# A minibinder for a GINS family protein

The target was a DNA replication complex GINS family protein from a Euryarchaeota archaeon.

Target sequence: MPGKPEMSYEELMSVYRQESRQTTLSKVPQDFYQRVALYLEALDKRCAENRGGADISGMLLSQLKTAREKSAGVYEIRMRKIVLMAMSCAFGAEPNLENATPEELRAFEAIKGYFVEHRKQTLSPKYDESRNLELKPELVASSQEQKEAPESSPEQQITTRSEKADTVLVRILEDLPVIAGTDKNYRLMKEDVIDLPRRYAEILLKNNKAVEIKHSLQ

Starting binder sequence: SRRPLTRAELEDIGEQIMDINNSVAENAQRAEEAAGDTSGHFSEATKAEMQRKFEQGSQELMDEMGASPEEQEEAMRAYAEAMRRSMQQ

A model of the two together, with the target as the first chain:
């Protein structure tokens, strides 16, 4: 209860400025986010109790708005540092987690885990060789012969125009097995947003494995 | 000699002056609550002390930044604008 100093407006602004100046995490108490939350609650309560009042009501609104903005700013700045450290750690670097709060350590572990697994799946040659799911042959055989296209095949651009007219933007609703395409395998995971040839998209839409995203929503 | 402050630096000074104002006000509010006064009214003595602290802190900031008198006026206008924005919803 009252034996601990309350977070102050000055303390919050000082943290914000310090965090903005350095690439590593600045020193904050382990319970920093709890103290911010309690501070914002106290300000919100004071604003509600003094609504419509004189000069003090305007001061409280200014404090509350700025405190909300800067506390969100501190979180965002620190989270960018956390994401970069998690990615670097997943790629083999040692992270500097000095000064991380418990909330931030949990975020770090979750994000690092995502990068480790995504890297394994993306770079795995065994996954490309498995070919456990295949669309109808005509979908696979749609006539995009683009092998060696980077090597000076000007005629490929005519074919490419036809392919553009025949794609649909979809959001994938569940993890799916690899789908063999004409030039590549499609690895479709839940929540992926991807342009698929209309033939593949229609199969997924018909089976409720994807939803169409309209162009006007990009 | 002097180096002119940029528009962005003047606006940042204005926001820091707003932060000084908010900090002074919070300290005064907490001192009155600790003394058992929850009326939300400041005595005239408290208002005078708040004004002194605000003026001292703002002047110290502008001196640290090397602001010319003209730049100090611009910073105070930026402060007034920041305060106006912070009071709107």

All structures and binding effects described here were predicted by computation, and none was measured.

## The middle of helix 1

The first variant, S23A/A25F in binder helix 1, was expected to enhance affinity. A25 had only grazed target M59, whereas F25 lay against target I56, M59, L60 and Q63. Position 23 stayed in marginal contact with target Y9 and E10. Covering a largely hydrophobic patch with an aromatic ring probably helped, although the mutations came together and the binder also shifted. This variant became the parent sequence.

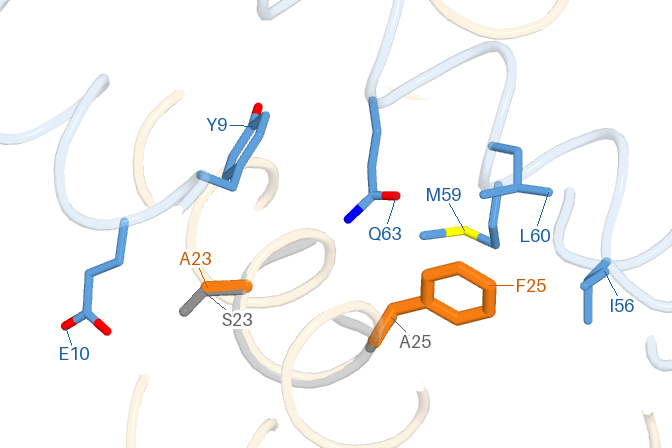
S23A/A25F near target Y9, I56, M59, L60 and Q63, with the old binder laid onto the new pose, old side chains gray, new ones orange and target residues blue. Dashes in these pictures mark polar contacts in a single prediction; the text goes by what most predictions agree on, which may be fewer bonds.

R7Y/Q29F/R30I was predicted to reduce affinity sharply and was discarded. Binder R30 had formed a salt bridge with target E6 and a hydrogen bond to the backbone of target M7, neither of which an isoleucine side chain can make. R7 and Q29 had little or no contact. Losing R30 was thus a plausible cause, but the variant could not be placed reliably.

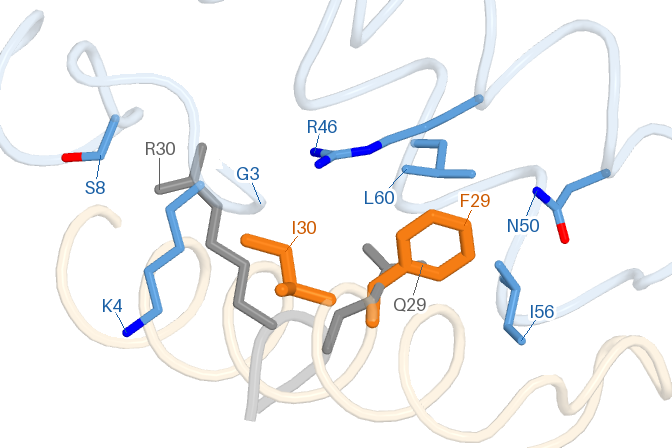
Q29F/R30I with target S8, R46, I56 and L60.

## Helix 3 and the edges of the interface

For R7N/Q16F/Y79F, the prediction was a large reduction in affinity, so the parent sequence stayed. Binder Q16 had rested against target R17, and Y79, in helix 3, against target V193. With no dependable model of the new complex, the loss could not be traced to one mutation.

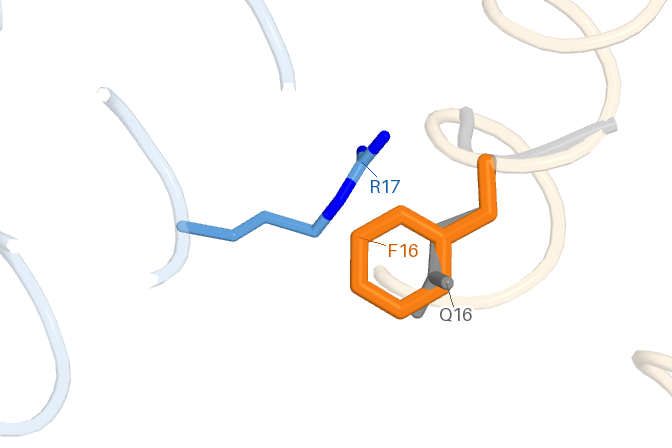
Q16F beside target R17, with the variant laid onto the earlier pose.

E74Q/R85M, both in helix 3, was expected to reduce affinity greatly and was dropped. E74 had no lasting contact, and R85 had bonded to target K65 through its backbone, which methionine also has. These contacts did not explain the result, and the new binding mode was uncertain.

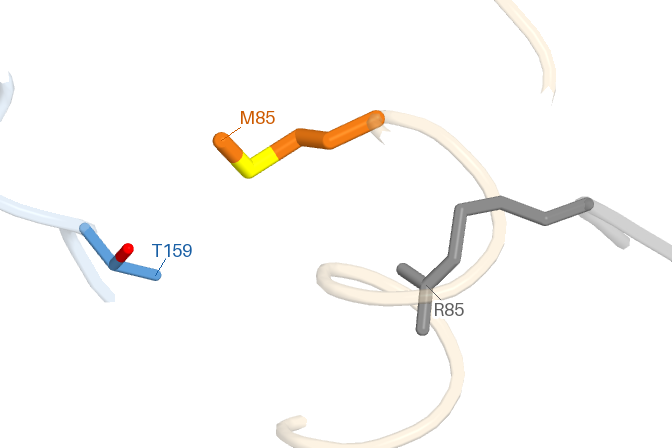
R85M and target T159, with the variant laid onto the earlier pose.

N21G/R85W brought a steep fall in predicted affinity and was also dropped. Binder N21 had only brushed target M59. Glycine may have destabilized helix 1, or tryptophan may have fitted poorly near target K65, but no trustworthy pose emerged to distinguish these possibilities.

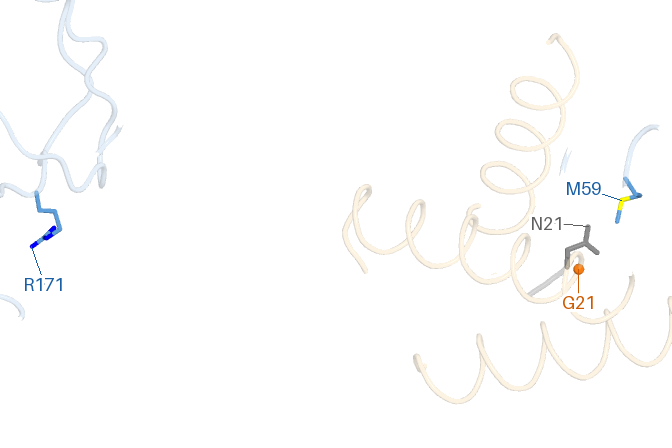
N21G with target M59 and R171.

## The target surface around Y9, R46 and M59

F25W/E73T was expected to leave affinity about the same, and the parent sequence was retained. In a shifted pose, W25 kept target M59 but gave up the packing against I56, L60 and Q63, while T73 just reached target H215. A larger ring apparently could serve despite having fewer partners.

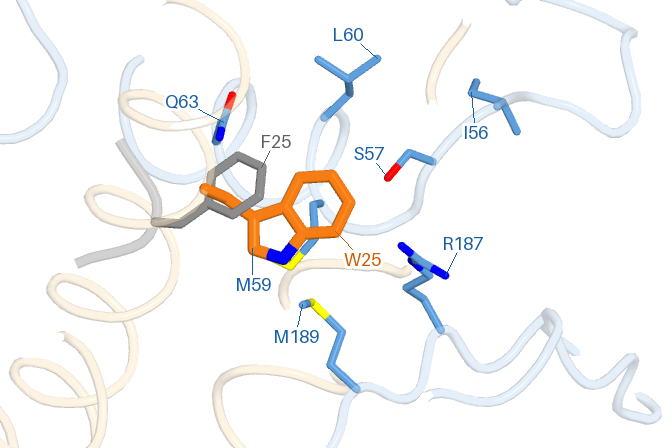
F25W with target I56, M59, L60 and Q63.

M18K/N22F was predicted to enhance affinity greatly and became the parent sequence. N22 had hydrogen-bonded to target Y9 and Q63. F22 lost those bonds but stayed against both residues and extended to target M59, S62 and T66. As the binder shifted, its loop residue F42 met target I56. Position 18 only skimmed target T66 before and after, so burial of the new ring was the likelier cause, though it was not tested alone.

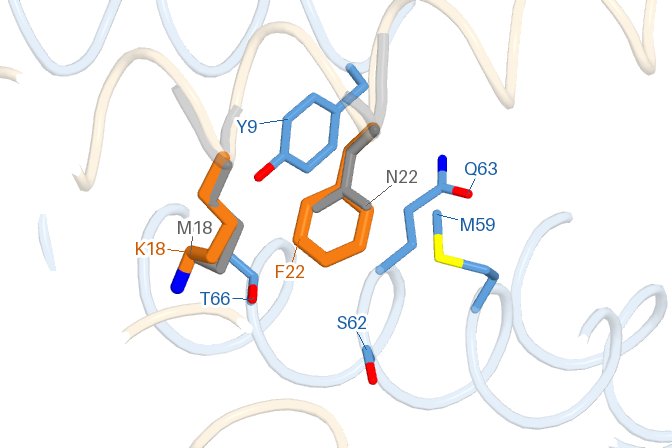
M18K/N22F with target Y9, M59, S62, Q63 and T66.

With Q29V/E32M/M76F, affinity was expected to rise, and all three mutations were carried forward. Q29 had made glancing contacts with target R46, I56 and L60, whereas V29 settled against R46, perhaps using the nonpolar stretch of that arginine. Positions 32 and 76 made no steady target contact in either form, but effects within the binder remained possible.

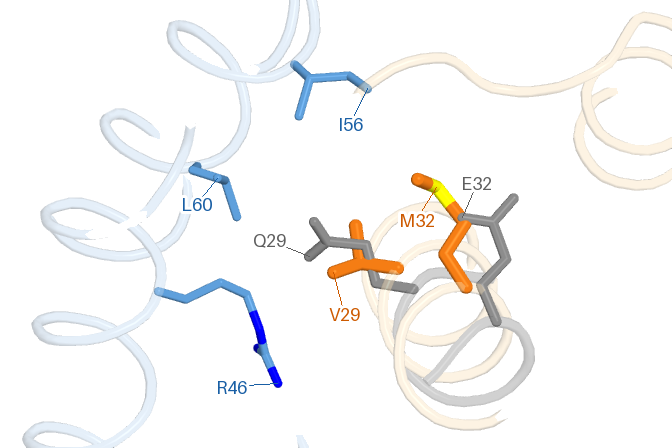
Q29V/E32M with target R46, I56 and L60.

F22T/E26Y was expected to reduce affinity severely and was rejected. It removed the F22 ring along with the E26 carboxylate, which had hydrogen-bonded to target Y39, Q63 and the backbone of Y9. The new pose was unresolved, but threonine probably covered too little surface, and tyrosine was unlikely to reproduce that network.

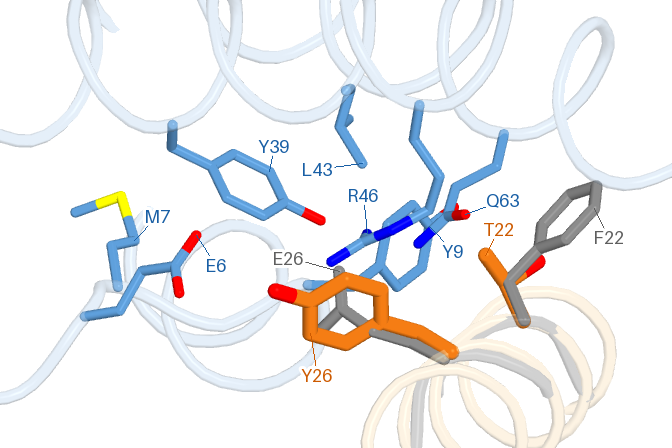
F22T/E26Y near target Y9, Y39 and Q63, with the variant laid onto the earlier pose.

E26K/E33I strongly reduced predicted affinity and was not kept. A lysine side chain cannot accept the hydrogen bonds made by E26, and isoleucine cannot replace the salt bridge from binder E33 to target R46. Either loss could have mattered, and the variant had no reliable placement.

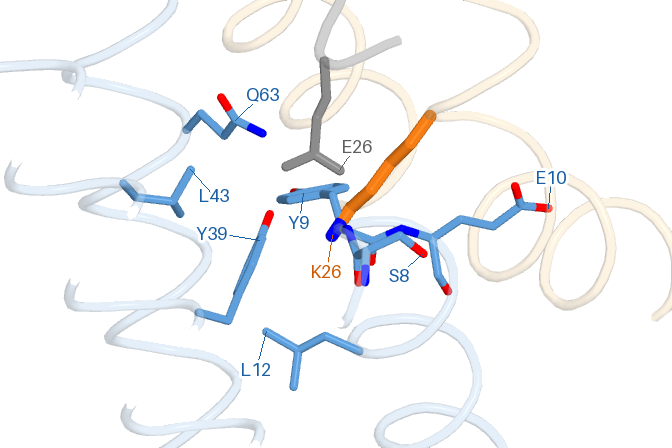
E26K near target Y9, Y39 and Q63, with the variant laid onto the earlier pose.

F22L/F25L was expected to reduce affinity, leaving the parent sequence in place. L22 held target Y9 and Q63 but lost M59 and S62, and L25 held target M59 and L60 but lost I56. Binder E26 also lost its bond to target Q63. Since leucine is hydrophobic too, the result suggested that ring size or flatness mattered at one or both positions.

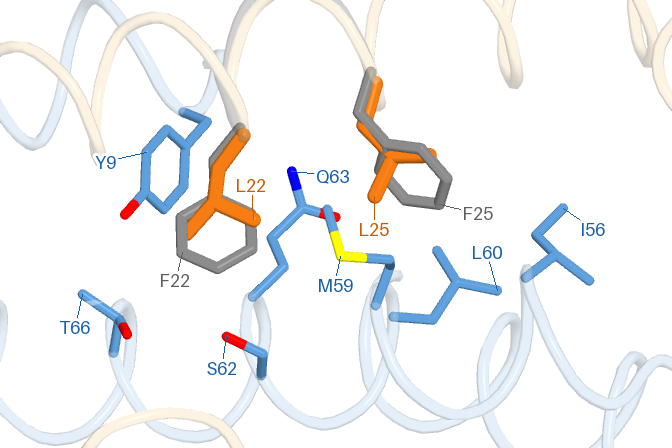
F22L/F25L with target Y9, I56, M59, L60, S62 and Q63.

## Helix 1 from target R17 to E6

Q16R/E81A/S86A made little difference to predicted affinity and was not adopted. The pose shifted, and R16 lay against target R17 as Q16 had, now bringing like charges together. Position 81 remained out of contact, and A86 preserved the backbone hydrogen bond to target S62.

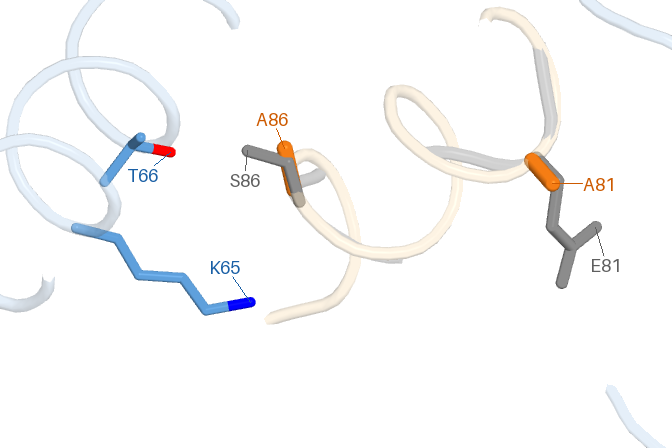
E81A/S86A with target K65 and T66, the old binder laid onto the new pose.

Q16E/F25I was expected to reduce affinity markedly and was set aside. E16 gained a salt bridge to target R17, but I25 retained only target M59, losing I56 and L60, and binder F22 lost M59. Shorter, branched isoleucine may have filled this region poorly. W25 had also kept only M59 without a predicted penalty, so the missing partners alone did not explain the loss.

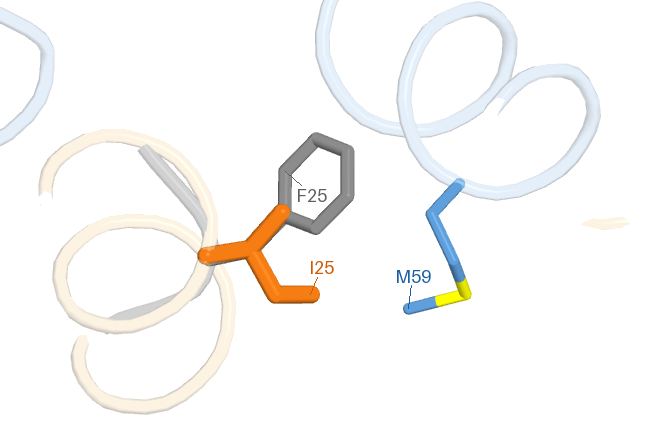
F25I beside target M59, with the old binder laid onto the new pose.

D19Y/R30Q caused a large drop in computed affinity and was discarded. D19 had made a hydrogen bond to target Y9 and a salt bridge to target R17, whereas Y19 kept only the packing against target M13. Q30 lost the links to target E6 and M7 and merely grazed R46. Removing polar anchors at two separate places on the helix probably accounted for the drop.

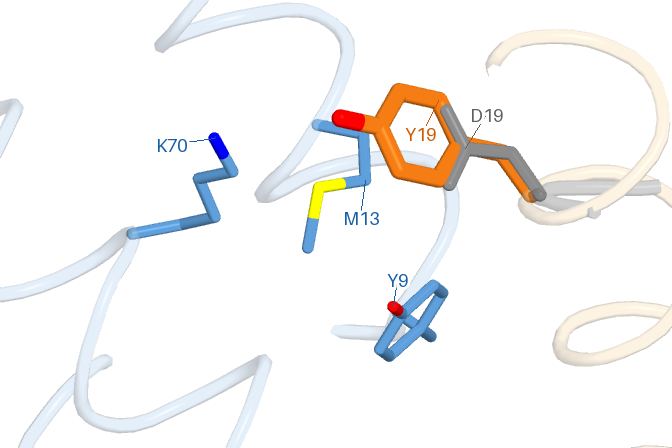
D19Y with target Y9, M13 and K70, the old binder laid onto the new pose.

F25L/E26R was predicted to reduce affinity and did not replace the parent sequence. The binder moved to a different surface, with L25 against target I111, Y114 and F115, and R26 forming salt bridges with target E76 and D192. The move suggested a poor fit at the original site, where arginine could not take over the acceptor role of E26.

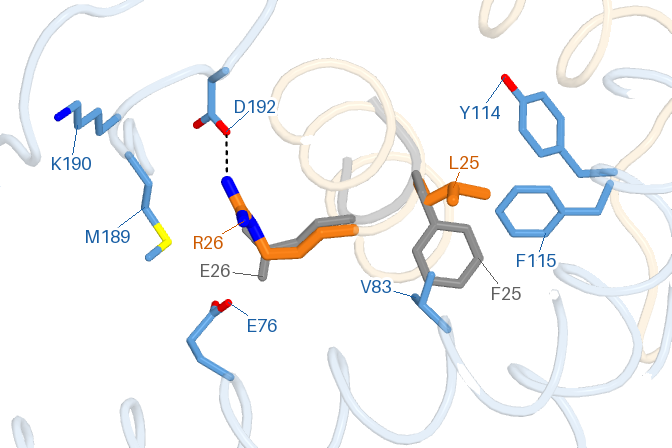
F25L/E26R with target E76, Y114, F115 and D192, the old binder laid onto the new pose.

For D19L/N21I, a large reduction in affinity was expected, and the variant was rejected. L19 still lay against target Y9 and M13 but lacked the hydrogen bond to Y9 and the salt bridge to R17. Position 21 remained at the fringe of target M59. This pointed to the D19 carboxylate as important, although an effect of N21I could not be excluded.

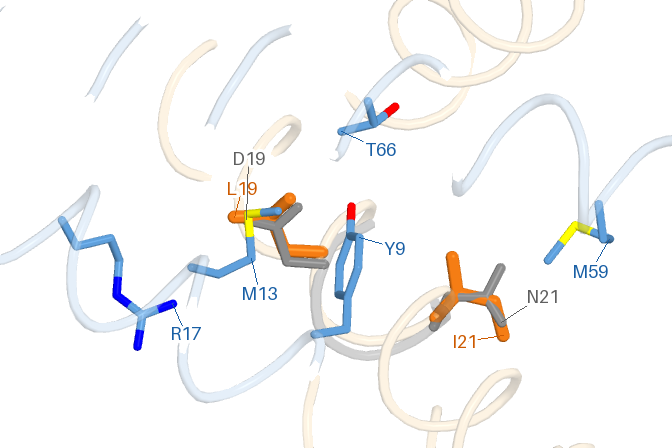
D19L/N21I with target Y9, M13, R17 and M59.

## Helix 3 at target S62

G57A/A80R/S86A left expected affinity essentially unchanged and was not adopted. Binder positions 57, in helix 2, and 80, in helix 3, had no persistent target contact before or after. A86 again kept its backbone bond to target S62, suggesting that the binder's serine hydroxyl was dispensable.

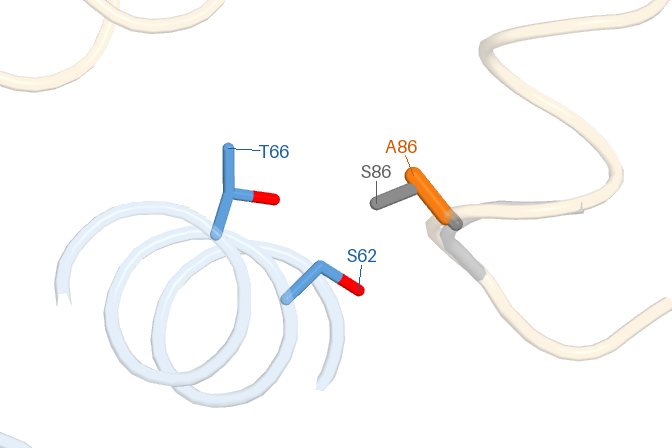
S86A with target S62 and T66.

## The interface as a whole

The best design carried M18K/N22F/S23A/A25F/Q29V/E32M/M76F and was expected to bind far more strongly than the starting binder, with a confidently modelled interface.

Final binder sequence: SRRPLTRAELEDIGEQIKDINFAVFENAVRAMEAAGDTSGHFSEATKAEMQRKFEQGSQELMDEMGASPEEQEEAFRAYAEAMRRSMQQ

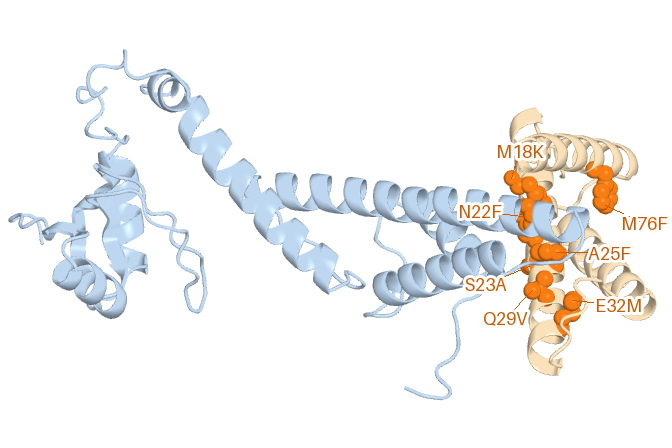
The final complex, with the target pale blue, the binder pale orange and side chains that differ from the start as orange spheres.

The predictions favored a helix 1 with an aromatic center and charged anchors. Phenylalanine suited binder position 22, against target Y9, M59, S62 and Q63, and position 25, against target I56, M59 and L60, where tryptophan also appeared tolerable. Around them, the favored pattern paired binder D19 with target Y9 and R17, binder E26 with target Y9, Y39 and Q63, and binder R30 with target E6 and M7. A small nonpolar V29 and an acidic E33 both met target R46.

The predictions argued against smaller, nonaromatic side chains at 22 and 25, against reversing the charge at 26, and against exchanging the charged anchors for uncharged residues. Because mutations always came in groups, each of these preferences remained an inference.